Designing a minibinder against general stress protein CsbD

The target is general stress protein CsbD.

Target sequence: MSAGSARLTFTQKALRERWDDVKQQWSDQVSRDFEKNHLLPLDHQTSAAIRAMDKIAEVLHKIRQDCS

Starting binder sequence: STIFAKAVAVKAEAKSAKSKSGGPLASRLEPLIDVADEFIDYINDVIEDDIEEALEILNEIIDRVPDNFPNEDDKKAFRKQMEELLEEFKKLF

Predicted complex (target, then binder):
């Protein structure tokens, strides 16, 4: 895991925790729409970005091994 | 839309909800807004640090590996493949 993907992973977990705190006070339809339309799409794309960052780091690591 | 655009939208909607809410909910939304702000900053740092570093490393490898490439066409093909990978990566941000 690269340093950048580790930072995104940590912040993704923090966002989930803060949202869980908010949901204790806010559980109407506006809250559910906010989660569905904004938070979940961000969470899903963050996971994809983390996987992509790790993949490109692996490719670069293999190139450095093969070329040095 | 990009991860950056999504993060900005989360922050904007959370701020809107905070401005319309009372004490306990506003107090819980504030840390959420702060984390979204930090997330936006990290996305920008990732773009500047990791993508630019990857391009720098690619260029250095192309410069240092000319003797290992059999010809200029193979060198160009390798560079194109790496640039395409990086462009796919950038579309997520």
């Amino acid at each position: 895991m690269s340093a950048g993907s580790a930072r995104l992973t940590f912040t993704q977990k923090a966002l989930r925790e803060r949202w869980d705190d908010v949901k204790q006070q806010w559980s109407d339809q506006v809250s559910r729409d906010f989660e569905k339309n904004h938070l979940l799409p961000l969470d899903h794309q963050t996971s994809a970005a983390i996987r992509a960052m790790d993949k490109i780091a692996e490719v670069l690591h293999k190139i450095r091994q093969d070329c040095s | 839309s990009t991860i950056f655009a999504k993060a900005v939208a989360v922050k904007a909607e959370a701020k809107s909800a905070k401005s319309k809410s009372g004490g306990p909910l506003a107090s819980r939304l504030e840390p959420l807004i702060d984390v979204a702000d930090e997330f936006i900053d990290y996305i920008n740092d990732v773009i500047e640090d990791d993508i630019e570093e990857a391009l720098e490393i690619l260029n250095e490898i192309i410069d240092r590996v000319p003797d290992n490439f059999p010809n200029e066409d193979d060198k160009k093909a390798f560079r194109k493949q790496m640039e395409e990978l990086l462009e796919e990566f950038k579309k997520l941000f």

All structures and binding effects described here are predicted by computation, not measured in a laboratory.

Problem: What happens when the binder has glutamine in place of Glu13, and alanine in place of both Pro24 and Glu53?

Solution: The predicted effect is neutral, so the starting design remains the incumbent, the best so far. Gln13 rests against the target's Phe34 and His38 just as glutamate does, and Ala24 still meets target Gln25. Glu53 only grazes the target, so its loss plausibly costs little.

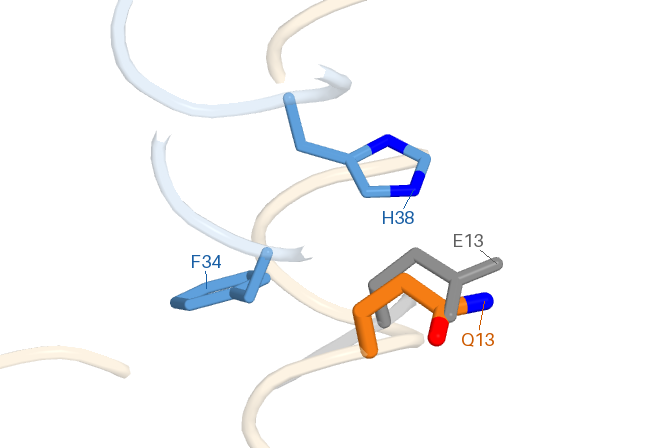
Glutamine in place of binder Glu13 near target Phe34 and His38, with the old side chain gray, the new one orange and target residues blue. Only one of the repeated predictions is pictured each time, with dashes for its possible hydrogen bonds; the description keeps to bonds found in a majority of the models.

Problem: How does the binder fare with arginine in place of Lys6, serine in place of Leu32 and asparagine in place of Phe93?

Solution: This variant ranks lower and has no reliable bound structure. In the incumbent, Leu32 sits among the target's Leu15, Arg18, Trp19, Val22 and Phe34, while Phe93 covers target Leu8, Ala49 and Met53. Smaller, polar side chains probably serve these greasy patches poorly, though no single substitution can be blamed.

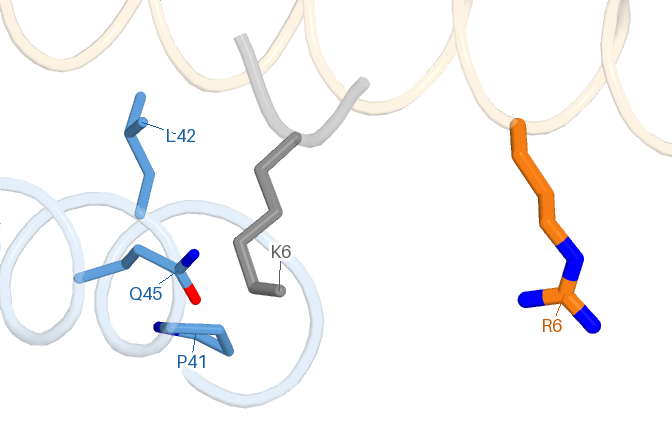
Arginine in place of binder Lys6, laid onto the earlier pose beside target Pro41, Leu42 and Gln45.

Problem: What about asparagine in place of the binder's Leu32, glutamine in place of Val35 and isoleucine in place of Val46?

Solution: The combination is expected to hurt, and its pose is uncertain. Val35 normally lies against target Ala14 and Leu15, next to the Leu32 site. Amides at both positions may struggle to replace the hydrogen bonds they give up with water. The contribution of Ile46 cannot be separated out.

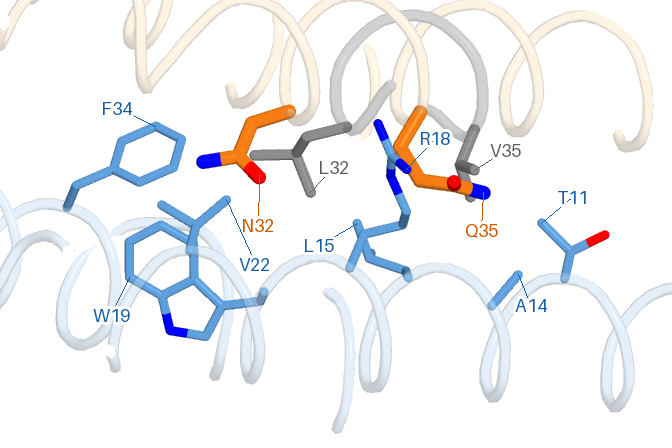
Asparagine in place of binder Leu32 and glutamine in place of Val35, with target residues including Ala14, Leu15, Trp19 and Phe34.

Problem: Does the binder benefit from lysine in place of Leu32 and glycine in place of Leu86?

Solution: The pair is predicted to impair binding, and no dependable pose emerges. Lysine brings a positive charge to a largely nonpolar site bordered by target Arg18. Leu86 only brushes target Ile56, but glycine there could also destabilize the binder's third helix.

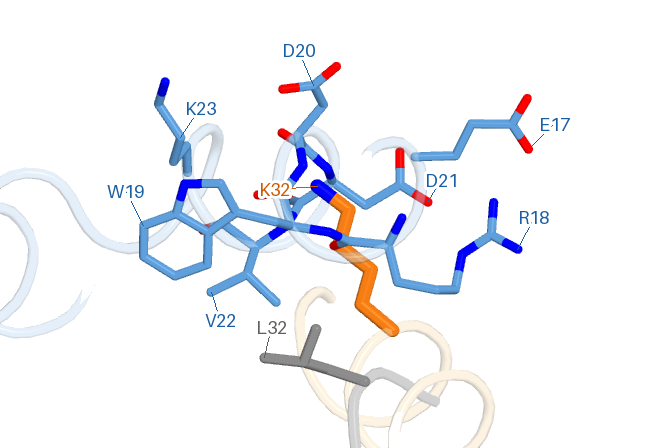
Lysine in place of binder Leu32, laid onto the earlier pose near target Arg18, Trp19 and Val22.

Problem: What does phenylalanine in place of the binder's Leu25 do?

Solution: The predicted effect is negative. Leu25, early in the second helix, nestles against target Gln25 and Trp26. The variant cannot be placed on the target with confidence, so the contacts leave the loss unexplained.

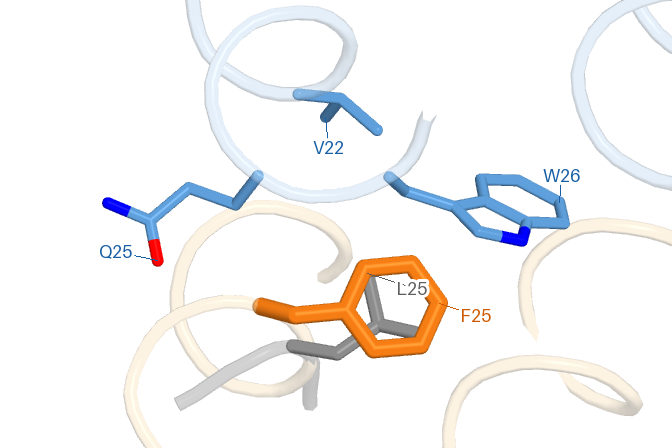
Phenylalanine in place of binder Leu25, with target Val22, Gln25 and Trp26.

Problem: Suppose the binder has glutamine in place of Lys6, glutamate in place of Asp49 and phenylalanine in place of Asp50. What follows?

Solution: The variant ranks far higher and becomes the incumbent. Asp50 hardly reaches the target, whereas Phe50 lies against its Ser2, Met53 and Ile56. Gln6 stays on target Pro41 and Leu42 but lacks the lysine's hydrogen bond to Gln45, and Glu49 makes no lasting contact. Covering nonpolar surface with a ring is the likeliest source of the gain, although the substitutions arrive together.

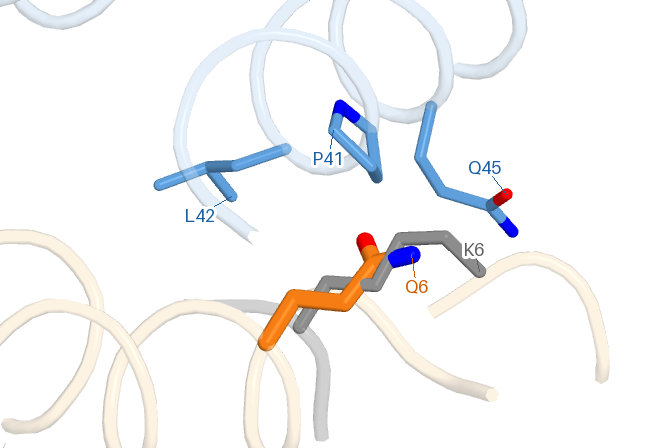
Glutamine in place of binder Lys6, with target Pro41, Leu42 and Gln45.

Problem: What is the effect of glycine in place of the binder's Thr2 and leucine in place of Phe39?

Solution: Together they are predicted to improve binding, and both are carried forward. Leu39 keeps target Thr11 and Leu42 while giving up Leu15 and Thr46. Nearby, binder Tyr42 gains hydrogen bonds to target Thr11 and the backbone of Arg7, perhaps because the smaller leucine lets the helix settle differently. Gly2 merely skims target Gln45, and its share is unknown.

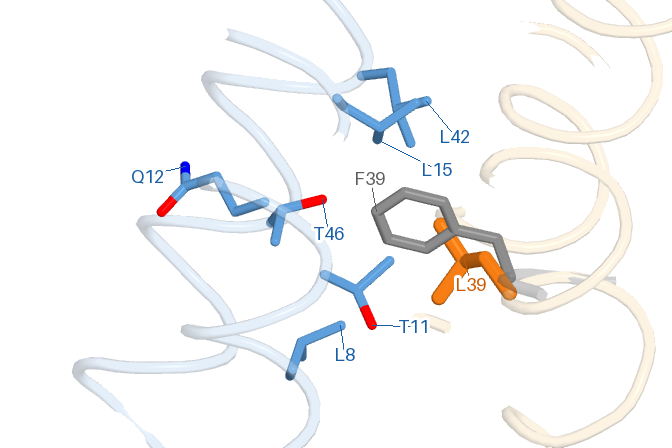
Leucine in place of binder Phe39, with target residues including Thr11, Leu15, Leu42 and Thr46.

Problem: How does threonine in place of the binder's Val46 compare?

Solution: It is predicted to be strongly deleterious. Val46 fits against target Gly4, but threonine only grazes Gly4 and Arg7, and both Tyr42 hydrogen bonds disappear. Threonine has nearly the shape of valine, which suggests that trading a methyl for a hydroxyl is what this spot rejects.

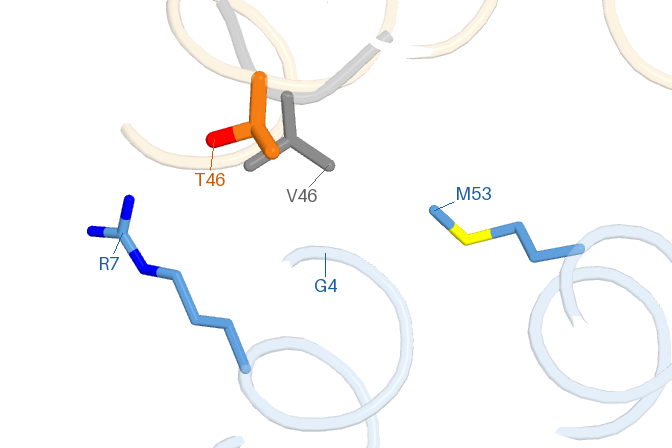
Threonine in place of binder Val46, with target Gly4, Arg7 and Met53.

Problem: What if the binder carries tyrosine in place of Arg28, lysine in place of Leu29 and tyrosine in place of Phe50?

Solution: The variant ranks far lower, with no trustworthy pose. It removes the arginine that hydrogen bonds to target Gln24 and the backbone of Asp21, puts a charge where Leu29 meets target Val22 and Trp26, and adds a hydroxyl beside target Met53 and Ile56. Any of these could contribute.

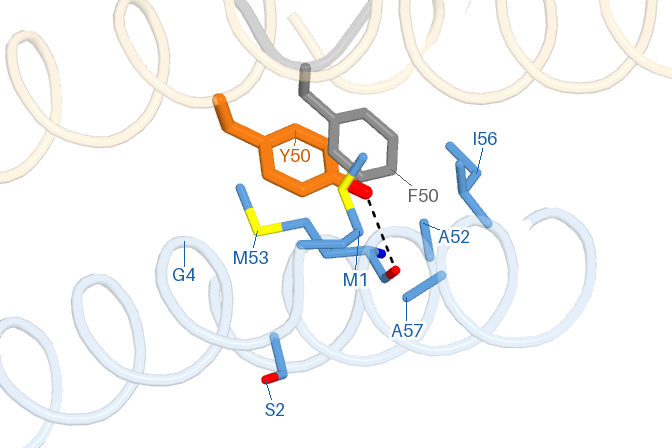
Tyrosine in place of binder Phe50, with target residues including Ser2, Met53 and Ile56.

Problem: How do serine in place of the binder's Arg28 and phenylalanine in place of Leu32 perform?

Solution: The predicted effect is about neutral, and the incumbent stays. Ser28 loses the arginine's hydrogen bonds and touches only target Val22. Phe32 keeps the leucine's partners and also reaches target Leu15 and Leu39. A loss and a gain may cancel, or both may be minor. Either way, the site accepts a larger hydrophobic residue in this pairing.

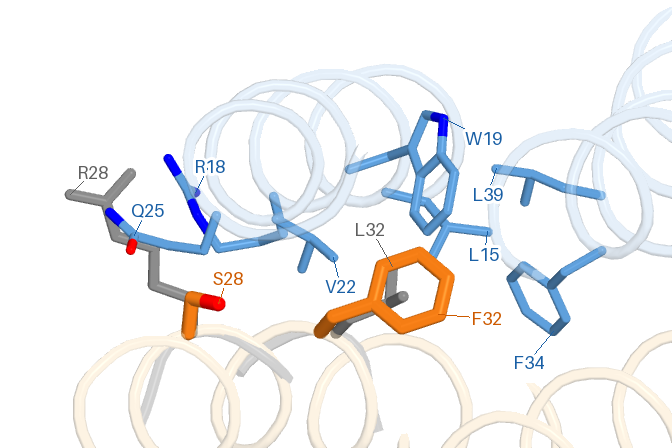
Phenylalanine in place of binder Leu32 and serine in place of Arg28, with target residues including Leu15, Trp19, Val22 and Phe34.

Problem: What comes of glutamate in place of the binder's Phe89 and isoleucine in place of Phe93?

Solution: These substitutions are expected to hurt. At the end of the binder, Phe89 covers target Ala52, Met53 and Ile56, and Phe93 covers Leu8, Ala49 and Met53. Glu89 makes only glancing contact and Ile93 has no steady partner, so this nonpolar stretch seems to lose much of its cover.

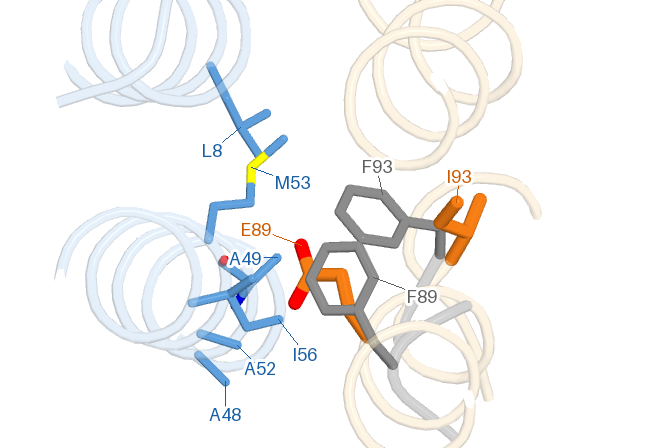
Glutamate in place of binder Phe89 and isoleucine in place of Phe93, with target residues including Leu8, Ala49, Met53 and Ile56.

Problem: Does histidine in place of the binder's Gly2 make a difference?

Solution: The variant ranks lower. Histidine, like glycine, scarcely touches target Gln45, while binder Ile3 loses target Thr46 and the distant Glu60 loses target Arg64. The ring may nudge the start of the first helix, but the contacts offer no firm explanation.

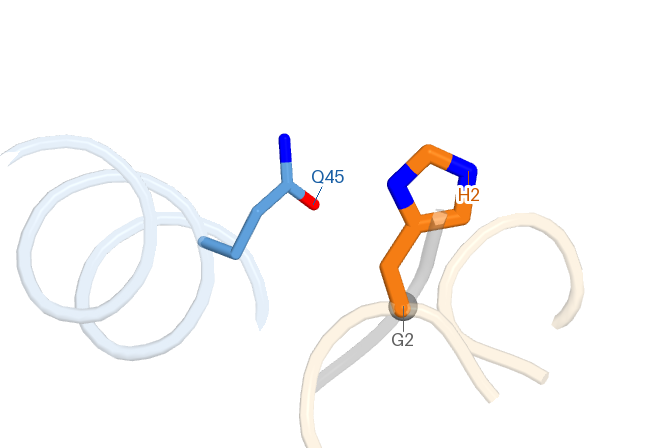
Histidine in place of binder Gly2, beside target Gln45.

Problem: How does the binder respond to isoleucine in place of both Ala7 and Leu29, with methionine in place of Leu39?

Solution: The predicted effect is strongly negative. Ile7 makes firmer contact with target Leu42, but Ile29 no longer reaches target Trp26, and Met39 trades target Thr11 and Leu42 for Thr46. Tyr42 also loses its hydrogen bonds. All the new side chains are hydrophobic, so shape is the more likely trouble.

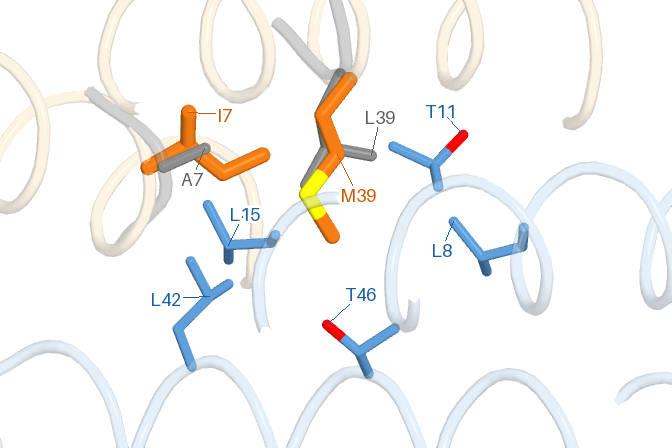
Methionine in place of binder Leu39 and isoleucine in place of Ala7, with target residues including Thr11, Leu42 and Thr46.

Problem: What results from glutamate in place of the binder's Ala17, with threonine in place of both Val46 and Leu92?

Solution: Binding is predicted to be greatly impaired. Glu17 sets a charge against target Trp26, Thr92 lacks the leucine's backbone hydrogen bond to target Gln45, and a new salt bridge between binder Glu49 and target Arg7 does not compensate. Thr46 is costly alone and may suffice to explain this. Here it touches target Gly4 and Leu8 with the Tyr42 bonds intact, pointing again to its polarity.

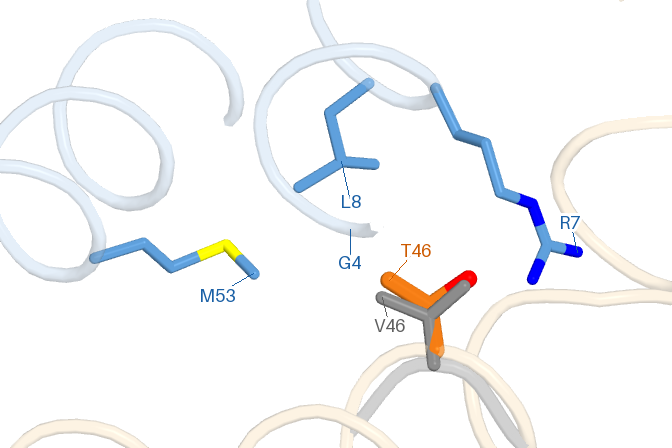
Threonine in place of binder Val46, with target Gly4, Arg7, Leu8 and Met53.

Problem: What happens with phenylalanine in place of the binder's Leu25 and glutamine in place of Tyr42?

Solution: The variant ranks about level with the incumbent, which is retained. Phe25 keeps target Gln25 and Trp26, so its earlier penalty may depend on the rest of the binder. Gln42 loses the bond to the backbone of target Arg7 but still lies against that residue and hydrogen bonds to Thr11, apparently doing much of tyrosine's job.

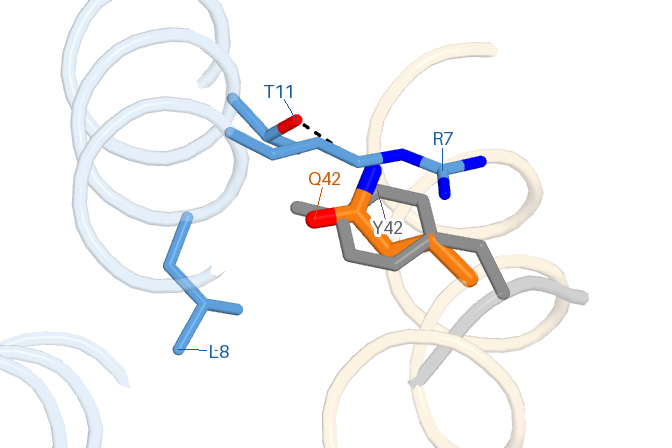
Glutamine in place of binder Tyr42, with target Arg7, Leu8 and Thr11.

Problem: How does histidine in place of the binder's Phe78 fare?

Solution: It is predicted to be beneficial, and this variant takes over as incumbent. Phe78, in the third helix, has no steady target contact in the previous incumbent. Histidine rests on target Ile63 and hydrogen bonds to Asp66, so a polar ring appears to suit this mixed surface. Elsewhere, binder Phe50 and Glu53 engage target Met1, while Glu60 loses its salt bridge to target Arg64.

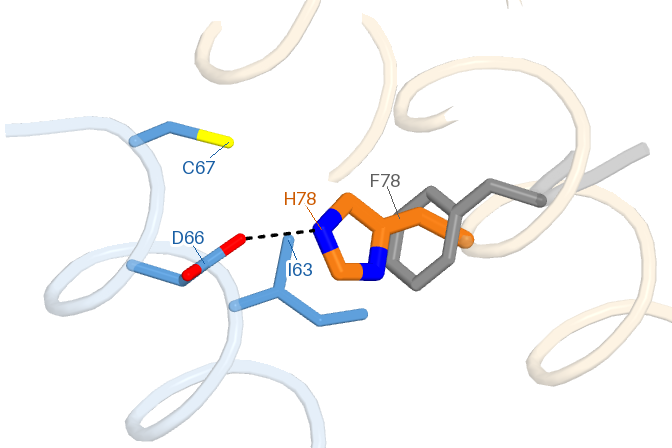
Histidine in place of binder Phe78, with the old binder laid onto the new pose near target Ile63, Asp66 and Cys67.

Problem: What about phenylalanine in place of the binder's Leu29 and isoleucine in place of Phe50?

Solution: The pair is expected to hurt badly. Phe29 keeps target Val22 and Trp26, but Ile50 holds only target Met53, letting go of Met1 and Ile56. Binder Tyr42 shifts its hydrogen bonding to the backbone of target Gly4, and Leu32 loses target Phe34. Shorter reach at position 50 is a plausible cause, though crowding by Phe29 is also possible.

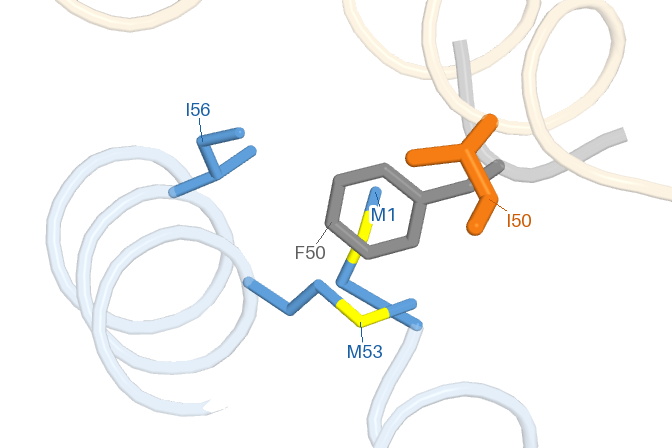
Isoleucine in place of binder Phe50, with target Met1, Met53 and Ile56.

Problem: What does arginine in place of the binder's Ala54 do?

Solution: The predicted effect is negative. Alanine sits lightly by target Met1, Ile56 and Leu60, all nonpolar. Arginine presses on Ile56, but binder Glu53 loses its bond to the Met1 backbone, and Tyr42 exchanges its usual bonds for one to the target's Gly4 backbone. A long, charged side chain probably disturbs the fit.

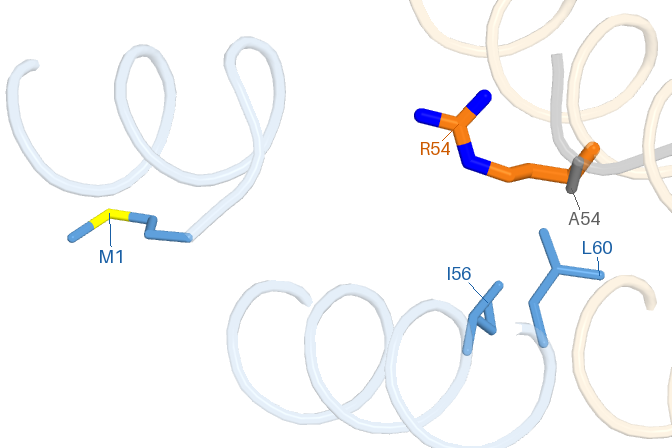
Arginine in place of binder Ala54, with target Met1, Ile56 and Leu60.

The best design overall carries Gly2, Gln6, Leu39, Glu49, Phe50 and His78. It ranks far higher than the start, and its interface is predicted with confidence.

Final binder sequence: SGIFAQAVAVKAEAKSAKSKSGGPLASRLEPLIDVADELIDYINDVIEEFIEEALEILNEIIDRVPDNFPNEDDKKAHRKQMEELLEEFKKLF

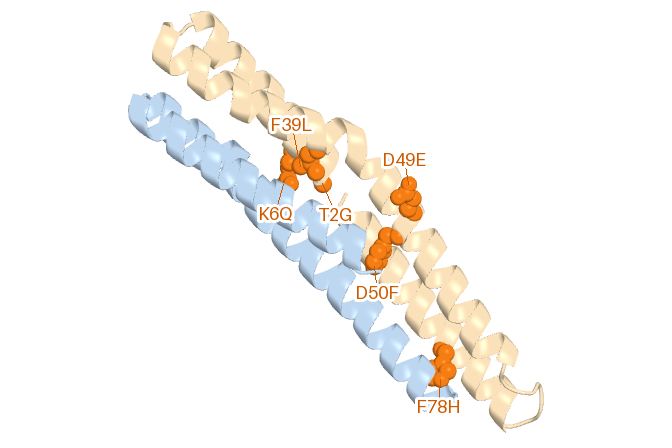
The final complex, with the target pale blue, the binder pale orange and side chains that differ from the start as orange spheres.

Against this target, the predictions favor a long hydrophobic face centered on the binder's second helix. That means leucine at 29 against target Val22 and Trp26, leucine or possibly phenylalanine at 32 against Trp19 and Phe34, valine at 35, leucine at 39 against Thr11 and Leu42, and valine at 46 against Gly4. Phenylalanines at 50, 89 and 93 cover the region around target Leu8, Met53 and Ile56. Many of these preferences rest on combined substitutions.

Polar groups are favored where they find partners, with tyrosine or perhaps glutamine at binder position 42 for target Thr11, and histidine at 78 for target Asp66. The predictions argue against threonine at 46, histidine at 2 and arginine at 54 and, less directly, against polar or charged residues at 32 and the loss of the rings at 50, 89 and 93.